User: The target is a CARDB domain-containing protein from a Planctomycetales bacterium: MVDGKGKTESKGPAQVELGEIICVPDSASMQATLTVRYTVTLVKTPGFEENIFSTHVYINDVDVGGGTSESTDATRADQVVVTYVWTGSVACGATYKIKAKALVTGPFYSDEVDKECGDC

The starting design is a 74-residue minibinder: SYEALVAKAEQAENMTIPELRVVLGELLASIIRLRRELRRKKGNALSPTELQRRINILTKHAENAAELLEEREQ

Structure prediction before any mutation:
Amino acid sequence: MVDGKGKTESKGPAQVELGEIICVPDSASMQATLTVRYTVTLVKTPGFEENIFSTHVYINDVDVGGGTSESTDATRADQVVVTYVWTGSVACGATYKIKAKALVTGPFYSDEVDKECGDC
Amino acid sequence: SYEALVAKAEQAENMTIPELRVVLGELLASIIRLRRELRRKKGNALSPTELQRRINILTKHAENAAELLEEREQ
């Protein structure tokens, strides 16, 4: 097909993907609020929620910790998608390289994306 | 025991790939058991705070073991 760009090959029983990334500058604080959503997709097995042992977000290759689970989509018979959200403060007027990771049976990583945070 | 597993996991840097796979499996299994115990309402020997502390420590060890495996299996 036409477009094979930008996909990280997922290996094993899980896939991590970056979702919505929002950066809102605030001139009062001279900082921006960065929100990173990401999903972990698993094979649907009994007790699937126990199989995500940790998640981490990396900003410019620095581990800033994992987000909080926000929602779970278990409507399909064969897979479950768990959505996480991480929120933190960053400097205005910069572009950030962002990646997420989950520990399932081993480490699984998202693609990396760049997110521009505007001027305060 | 928890203490024995932590002591074993502390030696991960010195383990072979098969040993790392074993200890990672043990760590993940222990985390699952502690998470299930944390969800119970009664009969627990450990407080919810202590259970969560142990889960956090075991998770850090599991992450370390998994990273070592990834590095060595590349």
């Amino acid at each position: 097909m036409v477009d094979g760009k930008g996909k990280t090959e997922s290996k094993g029983p899980a896939q991590v993907e970056l979702g919505e990334i929002i950066c809102v500058p605030d001139s009062a604080s001279m900082q921006a609020t960065l929100t990173v959503r990401y999903t972990v997709t698993l094979v649907k097995t009994p007790g699937f929620e126990e199989n995500i042992f940790s998640t981490h977000v990396y900003i410019n290759d620095v581990d800033v910790g994992g987000g909080t689970s926000e929602s779970t989509d278990a409507t399909r018979a064969d897979q479950v998608v768990v959505t996480y959200v991480w929120t933190g403060s960053v400097a205005c007027g910069a572009t950030y390289k962002i990646k997420a990771k989950a520990l399932v049976t081993g480490p699984f990583y998202s693609d990396e994306v760049d997110k521009e945070c505007g001027d305060c | 025991s928890y203490e024995a597993l932590v002591a074993k996991a502390e030696q991960a840097e010195n383990m072979t790939i098969p040993e790392l796979r074993v200890v990672l499996g043990e760590l993940l299994a222990s985390i699952i058991r502690l998470r299930r115990e944390l969800r119970r309402k009664k009969g627990n020997a450990l407080s919810p705070t202590e259970l969560q502390r142990r889960i956090n420590i075991l998770t850090k060890h599991a992450e370390n073991a998994a990273e070592l495996l990834e590095e060595r299996e590349q």

What does the site look like?

Reply: Binder helix 2 packs Leu28, Ile31 and Ile32 against target Phe53. Its Arg35 hydrogen-bonds to the backbone of target Glu50, Ile52 and Phe53, while its Arg36 and Arg39 form salt bridges with Glu50. On binder helix 3, Glu63 hydrogen-bonds to target Ser54 and His56, Glu67 pairs with target Lys101, and Glu70 meets target Pro107 and Tyr109. All structures and outcomes here come from computation, not from measurement in an assay.

User: What happens to the binder with leucine in place of Ile31, methionine in place of Glu63 and proline in place of Ala66?

Reply: This variant ranks far worse than its parent, meaning the best design so far. No reliable complex is predicted. Methionine cannot reproduce Glu63's hydrogen bonds, and proline may distort helix 3.

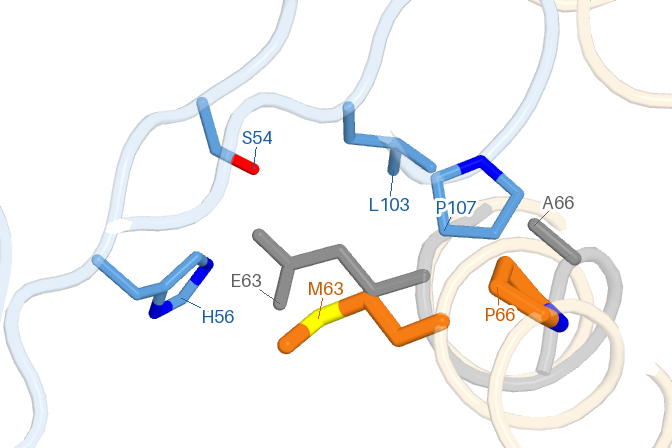
Methionine at 63 and proline at 66 (orange, old side chains gray) with target Ser54, His56, Leu103 and Pro107 (blue). In every panel, a dashed line is a polar contact in that particular model; only those that persist from model to model count as bonds in the text.

User: And lysine in place of Arg35, arginine in place of Ala62 and methionine in place of Glu63?

Reply: A large predicted loss, with no dependable placement. Lysine keeps the charge but lacks arginine's branched tip, which can bond to several target backbone oxygens at once. The polar group at 63 is also missing again.

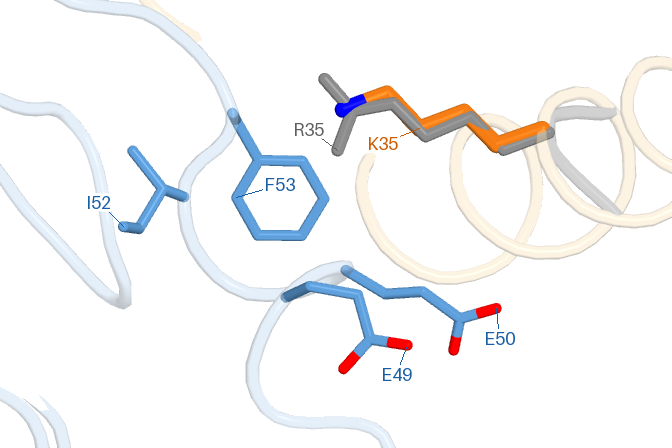
Lysine at 35, overlaid on the parent's pose, with target Glu50, Ile52 and Phe53.

User: What about arginine in place of Ala62 and leucine in place of Glu67?

Reply: The pair ranks far lower, and its docking is uncertain. Leucine cannot form the salt bridge to target Lys101, and arginine may be too bulky where alanine grazes target Leu103.

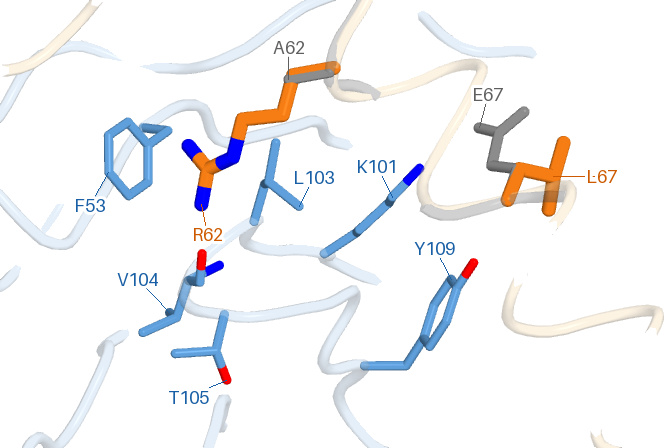
Arginine at 62 and leucine at 67, overlaid on the parent's pose, with target Lys101 and Leu103.

User: Tryptophan in place of Leu28, methionine in place of Ile31 and alanine in place of Glu63?

Reply: These are predicted to be strongly deleterious, leaving no clear binding mode. The first two may disturb the fit around target Phe53, while alanine's side chain cannot hydrogen-bond to target Ser54 or His56.

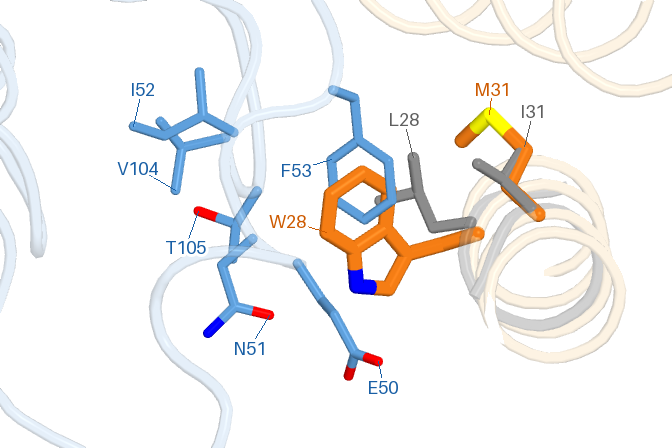
Tryptophan at 28 and methionine at 31, overlaid on the parent's pose, with target Phe53 and Thr105.

User: How about serine in place of Pro48 and aspartate in place of Glu63?

Reply: This ranks better and becomes the parent. The shorter acid keeps the hydrogen bonds to target Ser54 and His56, and binder position 48 has no lasting contact before or after. Binder Arg36 loses its packing against target Glu50, so the contacts do not explain the gain. Aspartate may simply have less flexibility to give up.

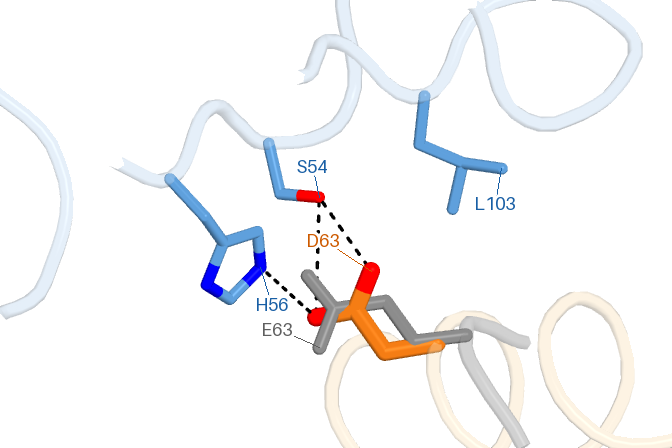
Aspartate at 63 with target Ser54, His56 and Leu103.

User: Methionine in place of Leu28, aspartate in place of Ser47 and isoleucine in place of Thr59?

Reply: A predicted gain, and all three carry forward. Met28 still meets target Phe53 and also reaches target Leu103 and Thr105. Position 47 makes no steady contact, and 59 remains marginal. Binder Arg36 regains its packing against target Glu50, while binder Arg35 stops packing against Phe53. Methionine's longer reach is a plausible cause, though it is not isolated.

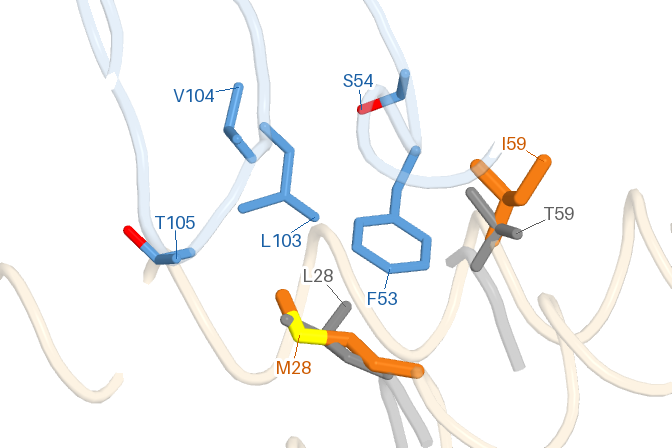
Methionine at 28 and isoleucine at 59 with target Phe53, Ser54, Leu103 and Thr105.

User: What comes of aspartate in place of Ile32, threonine in place of Ile59 and isoleucine in place of Glu67?

Reply: The variant ranks far worse. Ile32 rests against target Glu50 and Phe53, whereas aspartate only brushes Phe53. Binder Arg36 loses its salt bridge to Glu50, and both it and Arg39 stop packing there, suggesting that an acid is unwelcome near this glutamate. Position 59 stays marginal, and 67 trades what is now a faint contact with target Tyr58 for packing against target Phe108.

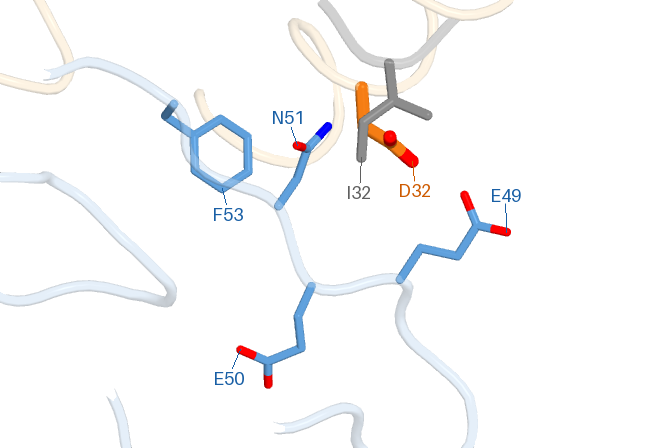
Aspartate at 32 with target Glu49, Glu50 and Phe53.

User: Glutamine in place of Arg39, methionine in place of Ile59 and phenylalanine in place of Ala66?

Reply: This is predicted to bind much more weakly, with no trustworthy pose. Glutamine lacks the charge that pairs with target Glu50, and a ring at 66 may crowd target Leu103.

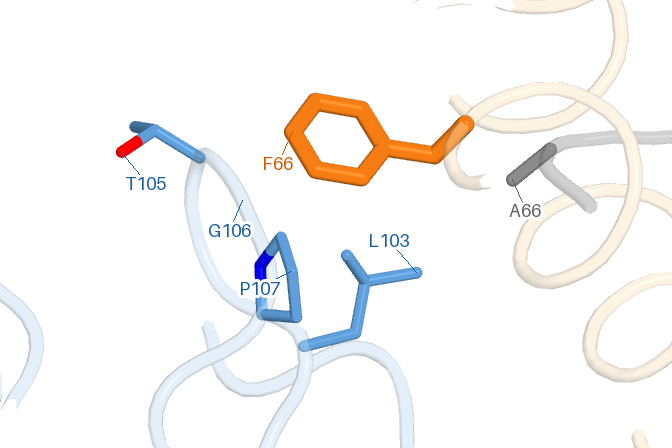
Phenylalanine at 66 with target Leu103 and Pro107.

User: And tyrosine in place of each of Arg36, Asp63 and Ala66?

Reply: It ranks far lower, and the complex is unresolved. Rings displace both a salt-bridge partner of target Glu50 and the acid serving target Ser54 and His56. Lost polar contacts or added bulk could be responsible.

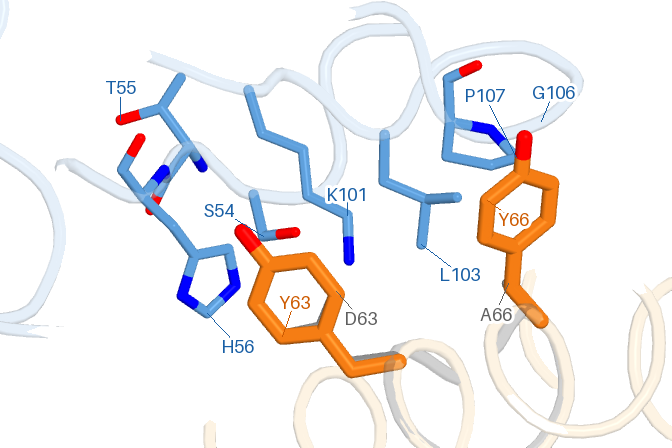
Tyrosines at 63 and 66, overlaid on the parent's pose, with target Ser54, His56 and Leu103.

User: Methionine in place of Ile31, glutamine in place of Arg35 and phenylalanine in place of Asp63?

Reply: The predicted loss is large, with no convincing docking. The variant alters the packing at target Phe53 and replaces a hydrogen-bonding residue on each helix, which probably loosens both.

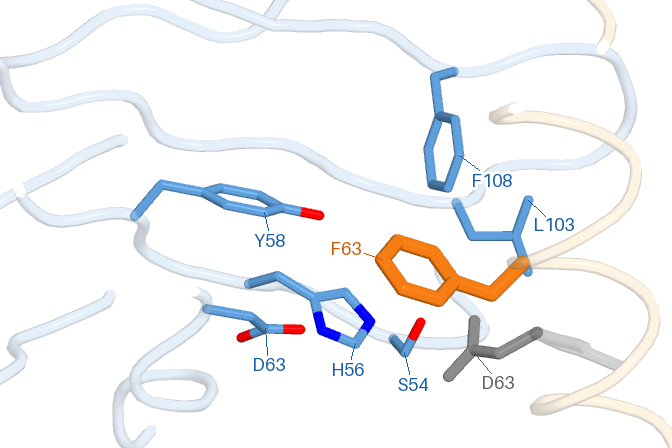
Phenylalanine at binder position 63 with target Ser54, His56 and Tyr58.

User: What about valine in place of Ile31, asparagine in place of Asp63 and leucine in place of Ala66?

Reply: Together they rank far worse, and the binder cannot be placed reliably. Valine offers target Phe53 less surface, asparagine removes the charge beside target His56, and leucine adds bulk near target Leu103. Any of these could matter.

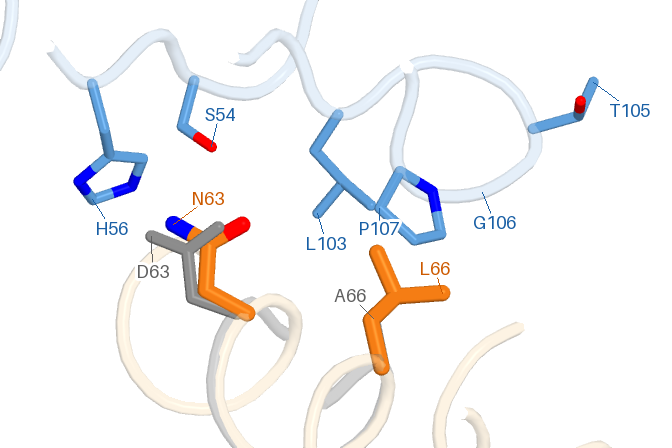
Asparagine at 63 and leucine at 66, overlaid on the parent's pose, with target Ser54, His56 and Leu103.

User: Valine in place of Ala62, arginine in place of Glu67 and isoleucine in place of Glu70?

Reply: The set is predicted to be strongly deleterious, without a settled pose. Isoleucine cannot keep the hydrogen bond to target Tyr109, and arginine may be repelled by target Lys101.

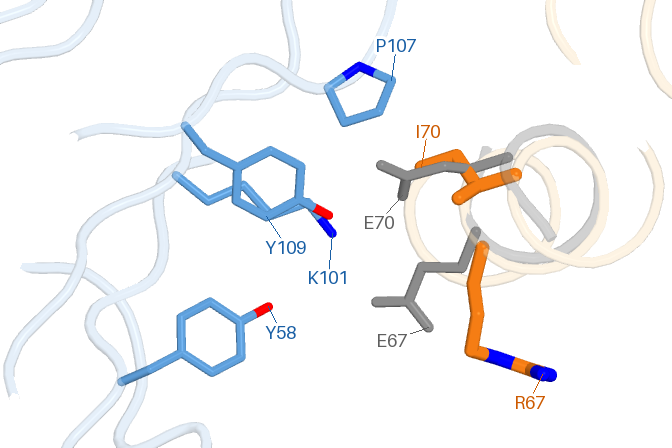
Arginine at 67 and isoleucine at 70, overlaid on the parent's pose, with target Tyr58, Lys101 and Tyr109.

User: How do phenylalanine in place of Met28 and valine in place of Glu70 fare?

Reply: They rank lower. Phenylalanine keeps methionine's packing partners, but valine gives up target Pro107 and Tyr109 and only skims target Phe108. Binder Arg35 also loses its backbone bond to target Glu50. The contacts point toward position 70, though the substitutions are not separated.

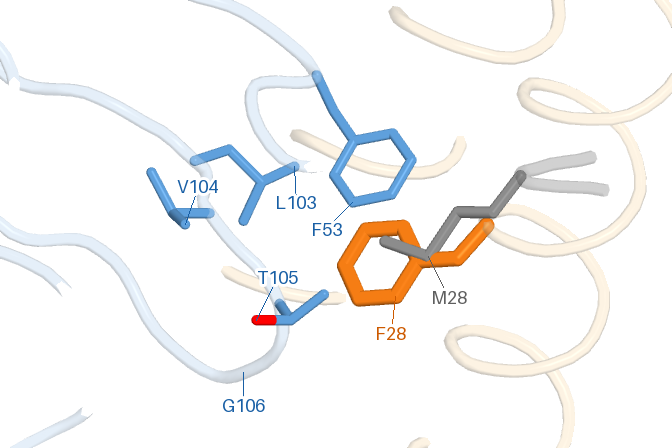
Phenylalanine at 28 with target Phe53, Leu103 and Thr105.

User: Glutamate in place of Met28, glycine in place of Ala45 and glutamate in place of Asp63?

Reply: A large predicted loss. Glu28 retains target Phe53 but loses target Leu103 and Thr105, perhaps because an acid is ill suited to the nearby backbone oxygens. Glu63 keeps its hydrogen bonds, and glycine, though without steady contact, may weaken helix 3. Binder Ile59 gains packing against Phe53, while binder Arg39 stops packing against target Glu50.

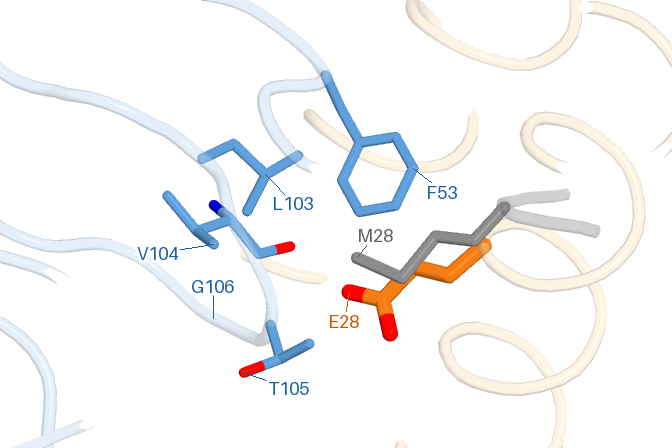
Glutamate at 28 with target Phe53, Leu103, Val104 and Thr105.

User: And lysine in place of Met28, threonine in place of Ile32 and threonine in place of Leu51?

Reply: This variant ranks higher and is the new parent. Lysine lies against target Phe53 and hydrogen-bonds to the backbone of target Val104 and Thr105. Thr32 makes only light contact, and position 51 still has no steady partner. Target Glu50 loses its backbone bond from binder Arg35 and its packing with binder Arg39. Lysine's new bonds may outweigh those losses, but the credit belongs to the whole set.

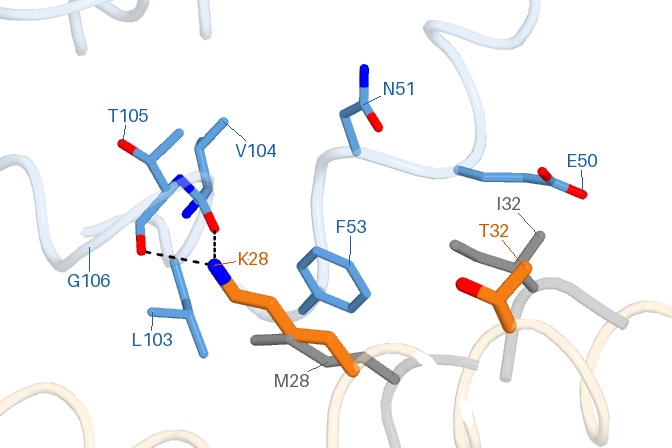
Lysine at 28 and threonine at 32 with target Glu50, Phe53, Val104 and Thr105.

User: Leucine in place of Ile31 and tyrosine in place of Glu70?

Reply: Binding is predicted to be much weaker, and no reliable arrangement emerges. Leucine's different branching may fit target Phe53 poorly, or tyrosine may be too large beside target Pro107.

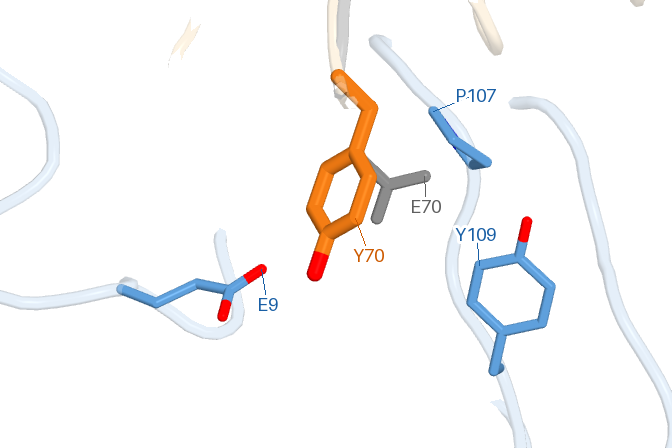
Tyrosine at 70, overlaid on the parent's pose, with target Pro107 and Tyr109.

User: What about tyrosine in place of Arg35 and asparagine in place of Arg36?

Reply: The pair ranks far worse, and the binder shifts. Tyrosine leans on target Phe53 without arginine's backbone bonds, both salt bridges to target Glu50 vanish, and binder Glu70 leaves target Pro107. New contacts, from binder Lys28 to target Thr105 and Gly106 and from Glu70 to target Lys101, apparently cannot compensate.

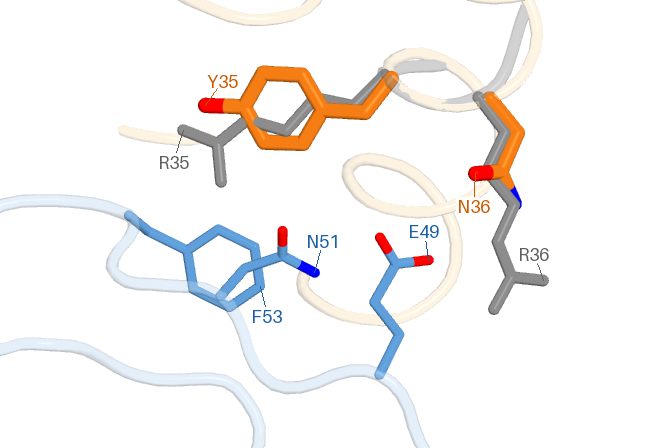
Tyrosine at 35 and asparagine at 36, with the parent overlaid on the new pose, beside target Glu49, Asn51 and Phe53.

User: Which design is best overall?

Reply: The one carrying Lys28, Thr32, Asp47, Ser48, Thr51, Ile59 and Asp63 ranks far better than the start, with a confidently predicted interface: SYEALVAKAEQAENMTIPELRVVLGELKASITRLRRELRRKKGNALDSTETQRRINILIKHADNAAELLEEREQ

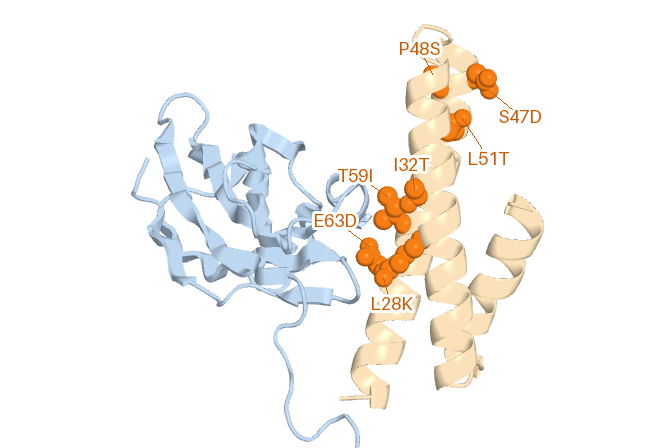
The final complex, target pale blue and binder pale orange, with side chains that differ from the start as orange spheres.

User: What does this target want from a binder?

Reply: On binder helix 2, the predictions favor isoleucine at 31 against target Phe53, arginine at 35 for the target backbone, and arginines at 36 and 39 for target Glu50. At 28 they favor a long, flexible side chain, especially lysine, whose hydrocarbon stem can cover Phe53 while its tip bonds to the target loop at Val104 and Thr105.

On helix 3, they favor an acid at 63 for target Ser54 and His56, with aspartate in the best design, and glutamates at 67 and 70 facing target Lys101 and Pro107.

They argue against acids at 28 or 32, rings at 28, enlarging the alanines at 62 or 66, and removing the interface arginines or the acid at 63. Every variant combines substitutions, so each of these preferences is an inference.